User: The target is phosphoenolpyruvate--glycerone phosphotransferase from Chloroflexota.

Target sequence: MISLLIVSHCHEIAEGVKELAAQMAQGELRIGAVGGIVDEMGKPILGTDATQILAALEELWTPDGVLILVDLGSAVLSTEMALELLPEEKRAGCLISNAPLVEGAVVAAVEASFGRSLVEVNRAAEEACQFPKVPREEM

Starting minibinder: QSPPVRIMERTKNRVRTDPNFKRQAYISKFEQNSIIKELRDQGAPEEELRKIKETFEEIEELLQ

A model of the two together, with the target as the first chain:
């Protein structure tokens, strides 16, 4: 069974998306959440932390893989840096999804809990961007 | 070029050429420092770290 990692610039967004996805899963599923950083005074601020992402990937890693969902596109930078710091054999089992964060995490949790493969789960999650939430006549 | 340097150059190019990515880019000094620290702790050469810091400065200029 694959694992999921939620990465957001905001700690509360990452934890909230993790909780939502976990409630949609059809059984046991490992979901991690990382987000936010601290300044030199220890105050929480927005951002992503490659060190936290690396630690989460090592904790969540399985031979079946880890699907990584990100909020803003600049979270990809920290995530790619974290992937370069993983051992090569583990790195190959990790995939950054192009899915929208919330909708993609929900779809990924459902599909992963059914025992779908990393590639199949990611494909389903990425398809979420093709379904508008509000129907429009000219769509 | 090393993978971290290529990642940084790709990111800079995305900020320069993709208005949607630029609008969504948020890279604070603390994030930059976290990346540099982790790369240094993993043994990245100082020349690589210098190139990465320079690229961060270029990205900051593009985001202003």
């Amino acid at each position: 069974m694959i694992s999921l990692l939620i990465v957001s610039h905001c700690h509360e967004i990452a934890e909230g998306v993790k909780e939502l996805a976990a409630q949609m899963a059809q059984g046991e599923l490992r979901i991690g959440a990382v987000g936010g950083i601290v300044d030199e005074m220890g105050k929480p601020i927005l951002g992503t932390d490659a060190t936290q992402i690396l630690a989460a990937l090592e904790e969540l890693w399985t031979p079946d893989g880890v699907l990584i969902l990100v909020d803003l596109g600049s979270a990809v930078l920290s995530t790619e840096m974290a992937l370069e710091l993983l051992p090569e054999e583990k790195r190959a089992g990790c995939l950054i999804s192009n899915a929208p964060l919330v909708e993609g995490a929900v779809v990924a949790a459902v599909e992963a809990s059914f025992g779908r493969s990393l590639v199949e789960v990611n494909r389903a999650a990425e398809e979420a961007c093709q379904f508008p939430k509000v129907p429009r006549e000219e769509m | 070029q090393s993978p971290p340097v290529r990642i940084m150059e790709r990111t800079k190019n995305r900020v320069r050429t993709d208005p949607n990515f630029k609008r969504q880019a948020y890279i604070s000094k603390f994030e930059q420092n976290s990346i540099i620290k982790e790369l240094r702790d993993q043994g990245a050469p100082e020349e690589e770290l210098r190139k990465i810091k320079e690229t961060f400065e270029e990205i900051e200029e593009l985001l202003q």

Expert: All structures and binding changes here are computed predictions, not laboratory measurements.

User: What happens with binder mutations I27V and Q42E?

Expert: I27 rests against target L77, and Q42 against target L85. The pair is predicted to be damaging, so the start remains the parent sequence. The model cannot place this binder reliably, leaving the cause unclear.

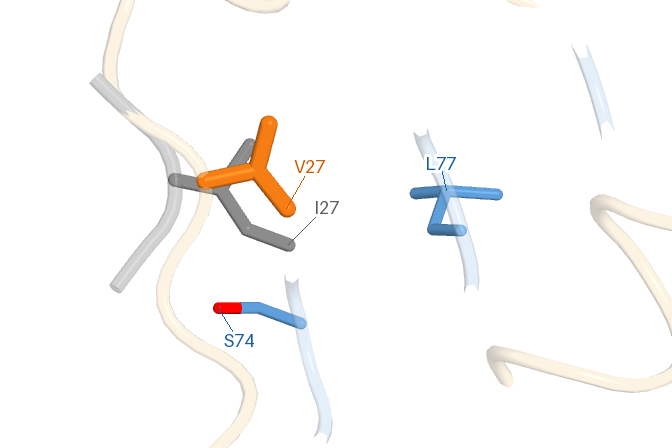
I27V near target S74 and L77, with the old side chain gray, the new one orange and target residues blue. The close-ups each come from a single predicted structure, whose polar contacts are dashed; the text goes by what most predictions agree on, which may be fewer bonds.

User: What about A25F with Y26R?

Expert: A25 grazes target S74, while Y26 lies against target H9, L46 and G47 and hydrogen-bonds through its backbone to H9 and S74. This design is predicted to be strongly advantageous and becomes the parent sequence. F25 covers target G73 and S74, and R26 keeps only the backbone bond to S74. The new ring plausibly suits the surface that glycine leaves open, though either mutation could contribute.

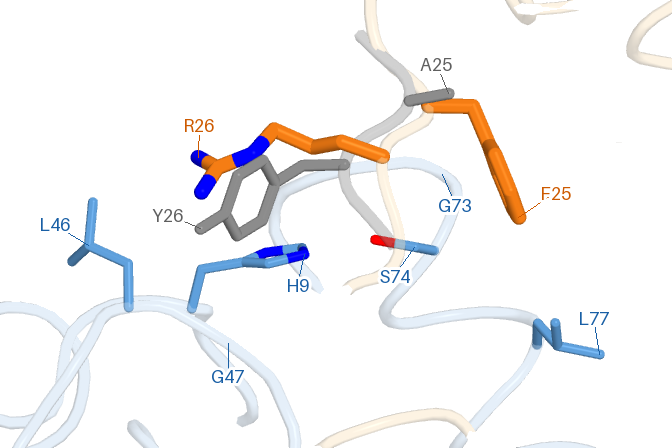
A25F and Y26R beside target H9, L46, G47, G73 and S74.

User: And P3R, F30L and S34R?

Expert: P3 touches target E84, F30 meets target I37, D39, E40 and I45, and S34 hydrogen-bonds to target D49 and A50. The mutations are predicted to be tolerated, with little net change, so the parent sequence stays. L30 loses target E40, while R3 and R34 form salt bridges with target E84 and D49 respectively. Repulsion between R3 and target R91 may offset any gain.

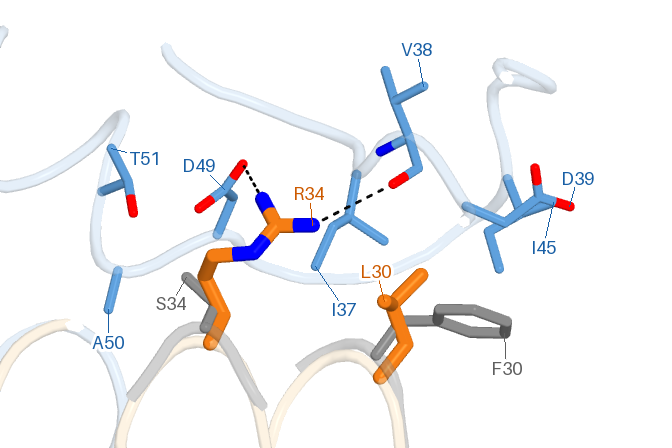
S34R and F30L near target I37, V38, D39, I45 and D49.

User: How do P4I and R26Y fare?

Expert: P4 sits on target M81, and R26's backbone bonds to target S74. The prediction is strongly damaging. I4 adds target E84 and Y26 regains target H9 and L46, but binder I7 loses target M81. Extra contacts evidently need not help, and a bulkier residue 4 may disturb how the first helix sits.

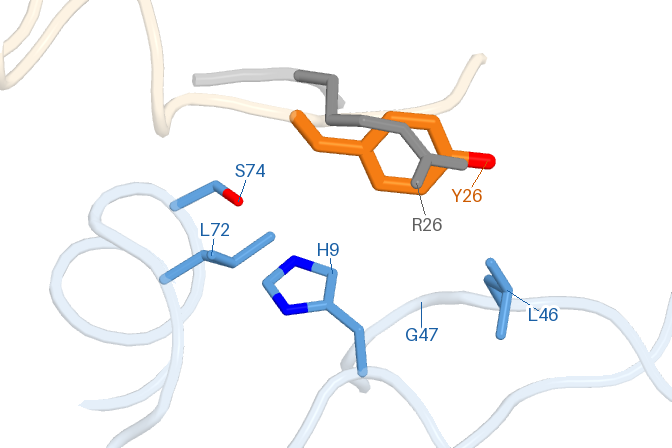
R26Y beside target H9, L46 and S74.

User: What do R10V and F25Y do?

Expert: R10 forms a salt bridge with target E80, and F25 covers target G73 and S74. Together the mutations are predicted to be very damaging. Y25 keeps those contacts, but V10 has no stable partner and binder F21 leaves target G73. The lost charge pair is a plausible cause, although the added hydroxyl could also matter.

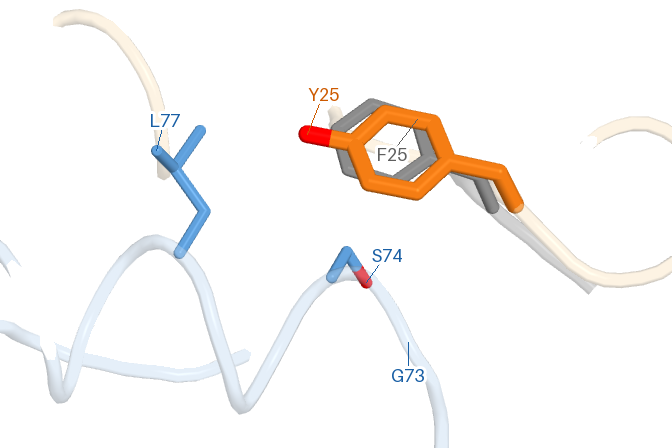
F25Y with target G73, S74 and L77.

User: Suppose the mutations are E31T, I35M and E38D?

Expert: E31 touches target I37 and G47 and hydrogen-bonds to T48; I35 contacts target L77 and M81; E38 meets target T51 and L85. This combination is predicted to be severely damaging. M35 keeps its partners, but T31 hardly reaches the target, and D38 sits near the like charge of target D49. Lost hydrogen bonds and repulsion probably both count.

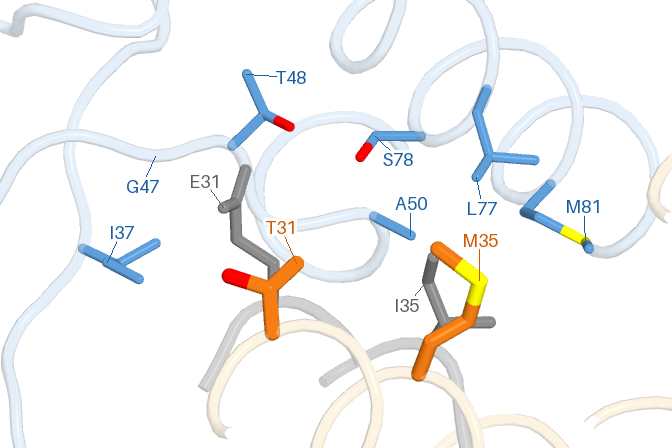
E31T and I35M near target I37, T48, L77 and M81.

User: What about E38L and Q42R?

Expert: E38 hydrogen-bonds to target T51, and both E38 and Q42 touch target L85. Predicted to be advantageous, this design becomes the parent sequence. L38 nestles against target A50, T51 and L85, while R42 stays on L85. That largely nonpolar patch may suit leucine better than a carboxylate, though the two effects are not separated.

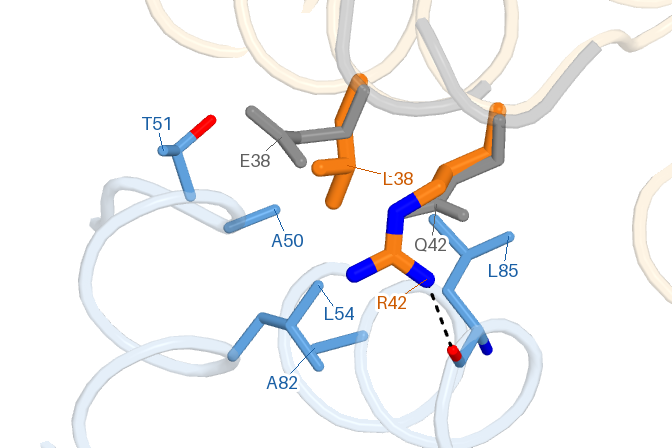
E38L and Q42R beside target A50, T51 and L85.

User: And P3K, F25G and I35H?

Expert: P3 contacts target E84, F25 target G73 and S74, and I35 target L77 and M81. The set is predicted to be highly damaging. K3 pairs with target E84 but approaches R91, G25 only brushes target S74, and H35 trades target M81 for a hydrogen bond to S78. The new polar interactions apparently cannot replace the lost nonpolar packing.

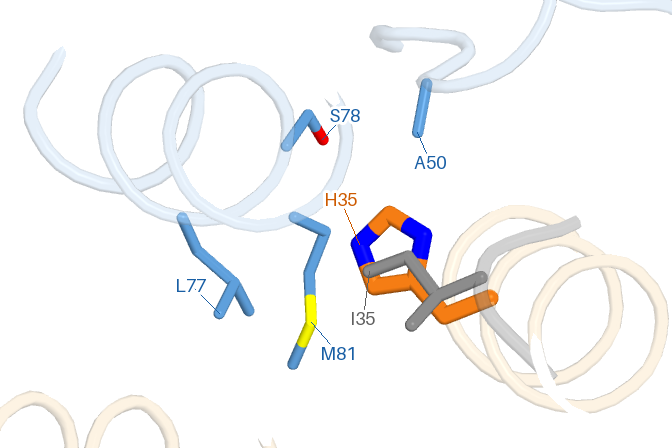
I35H among target L77, S78 and M81.

User: How about F30W, E31I and I35Y?

Expert: F30 lies on target D39, E40 and I45, E31 bonds to target T48, and I35 meets target L77 and M81. These mutations are predicted to be strongly damaging. No dependable bound arrangement emerges, so crowding by larger rings and lost hydrogen bonding are only guesses.

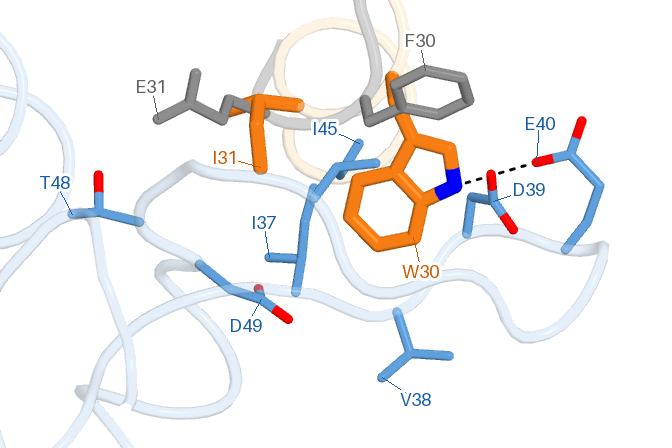
F30W and E31I near target D39, E40, I45 and T48.

User: What comes of F30Y, I35L and L38K?

Expert: F30 and I35 start with those same partners, and L38 touches target A50, T51 and L85. The design is predicted to be very damaging. Y30 keeps its contacts, but L35 loses target L77 and K38 loses target A50. Side-chain shape may matter at 35, and charge may be unwelcome at 38.

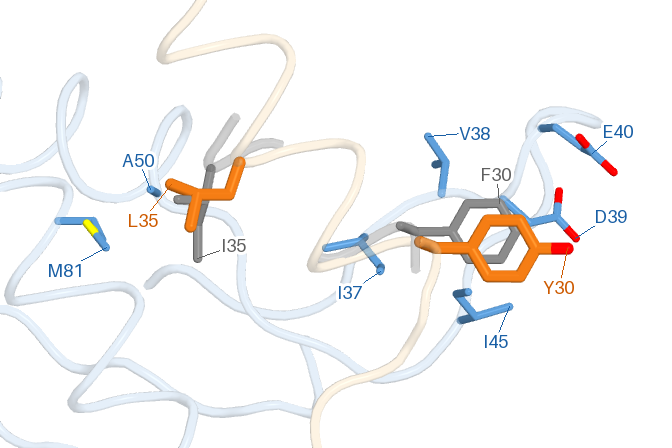
F30Y and I35L with target D39, E40, I45 and M81.

User: And P4A, S34T and I35V?

Expert: P4 touches target M81, S34 hydrogen-bonds to target D49, and I35 spans target L77 and M81. The predicted effect is severely damaging. A4 keeps its contact, but T34 loses the hydrogen bond and V35 no longer reaches target L77. Even conservative changes seem able to loosen the third helix's fit.

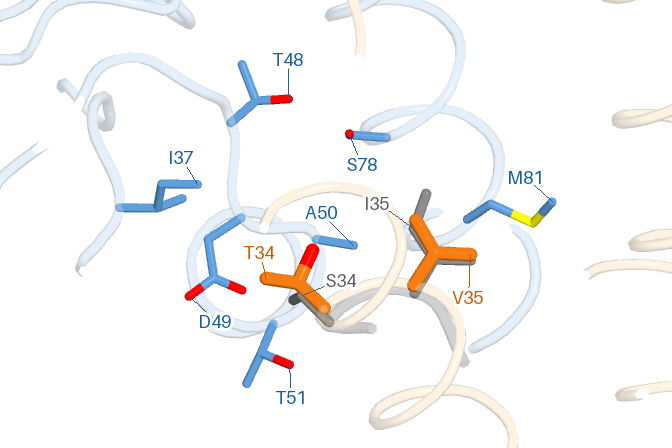
S34T and I35V beside target D49, S78 and M81.

User: What happens with F30E, R42H and T55I?

Expert: F30 rests on target D39, E40 and I45, R42 touches target L85, and T55 has no lasting target contact. The trio is predicted to be advantageous and gives the new parent sequence. E30 lies along target I37, D39 and I45, H42 stays on target L85, and I55 still lacks a steady partner. These contacts do not explain the gain.

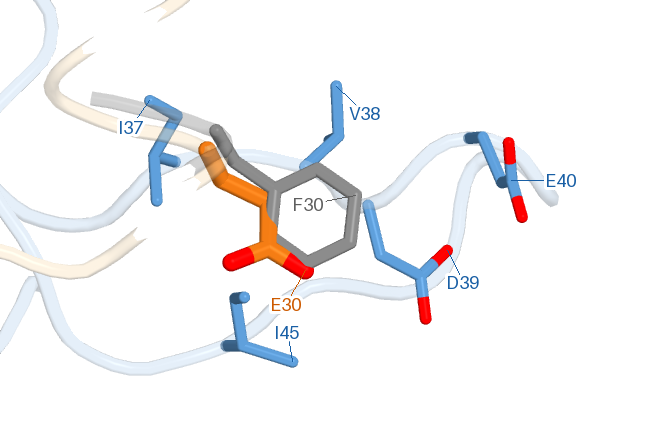
F30E near target I37, D39, E40 and I45.

User: How do I7R and R26S compare?

Expert: I7 sits against target E80, M81 and E84, and R26's backbone bonds to target S74. The pair is predicted to be damaging. S26 keeps that bond, and R7 forms salt bridges with target E80 and E84, but binder R10 loses its own bridge to E80. The two arginines may compete.

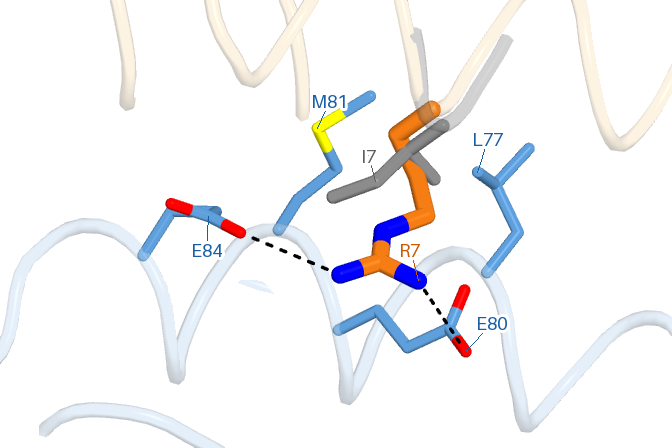
I7R beside target E80, M81 and E84.

User: What about F25Q with E31N?

Expert: F25 covers target G73 and S74, while E31 touches target G47 and bonds to T48. This design is predicted to be highly damaging. N31 preserves the hydrogen bonds, whereas Q25 loses target G73. That suggests the ring matters, although removing the charge at 31 may also cost.

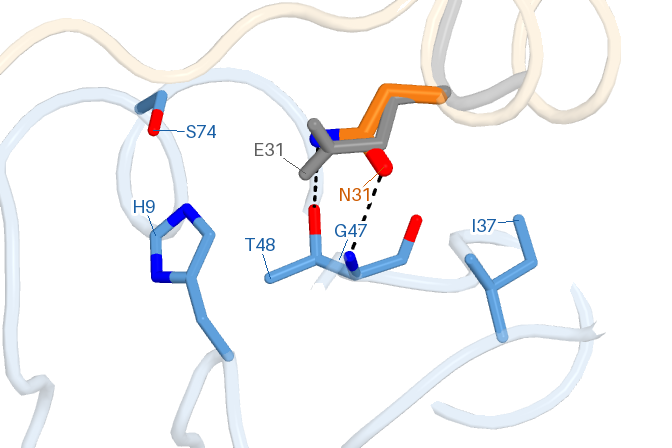
E31N near target H9, G47 and T48.

User: And E30R, I35T and L39P?

Expert: E30 contacts target I37, D39 and I45, I35 meets target L77 and M81, and L39 skims target M81 and L85. The prediction is strongly damaging. R30 adds target E40, but T35 loses target L77, P39 has no stable contact, and the binder's loop loses contacts with target G73 and S74. Proline may distort the third helix, compounding poorer packing at 35.

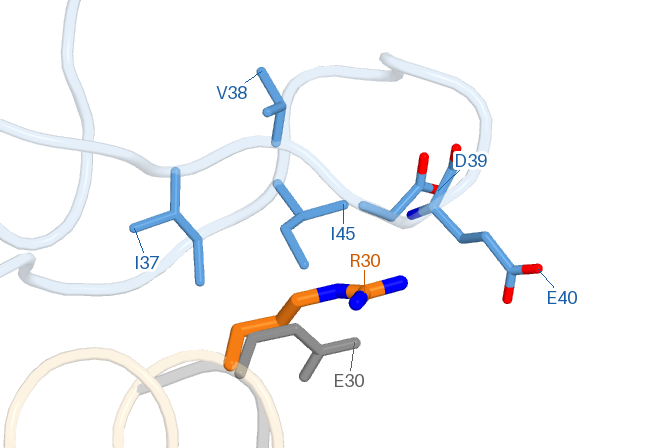
E30R with target I37, D39, E40 and I45.

User: What do F21D and E31D do?

Expert: F21 touches target G73, and E31 bonds to both the backbone and side chain of target T48. The mutations are predicted to be very damaging. D21 loses its contact, and D31 loses the bond to the threonine side chain. The missing ring and shorter reach may both contribute.

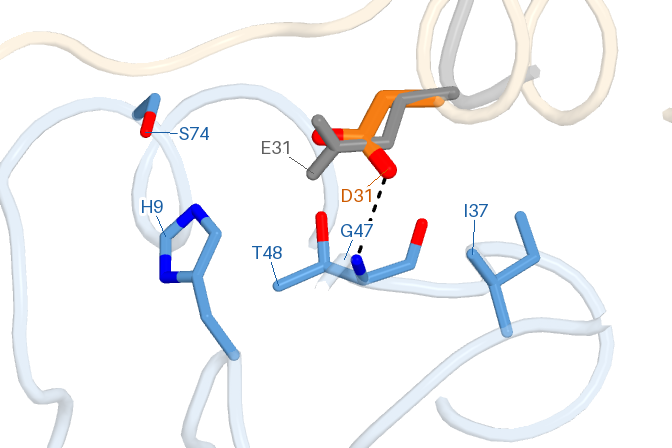
E31D beside target G47 and T48.

User: Which design is best overall, and what does this target want?

Expert: The best carries A25F, Y26R, F30E, E38L, Q42H and T55I, together predicted to be strongly advantageous over the start.

Its sequence is: QSPPVRIMERTKNRVRTDPNFKRQFRISKEEQNSIIKLLRDHGAPEEELRKIKEIFEEIEELLQ

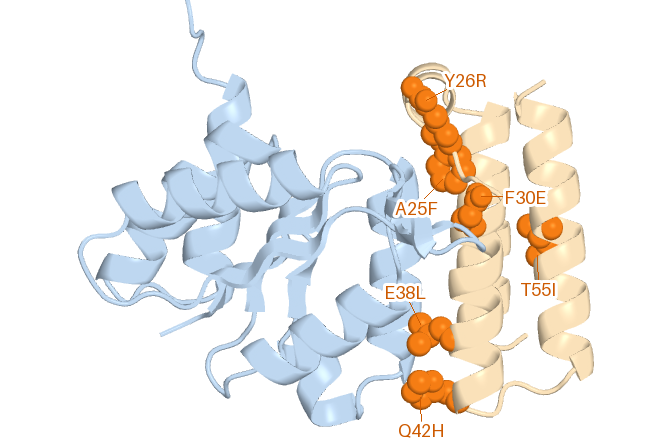
The final complex, with the target pale blue, the binder pale orange and side chains that differ from the start as orange spheres.

Since no mutation appears alone, individual preferences are inferences. The predictions favor phenylalanines at binder positions 21 and 25 over the target's G73 region, isoleucine at 35 against target L77 and M81, and leucine at 38 beside target A50, T51 and L85. Around that packing, they favor binder R10 paired with target E80, E31 reaching target T48, S34 bonding to target D49, and R26 offering its backbone to target S74. Binder positions 30 and 42 seem more accommodating.

They disfavor designs that reshape binder I35, shorten E31, remove those phenylalanine rings, put proline in the third helix, or exchange nonpolar I7 for a competing positive charge.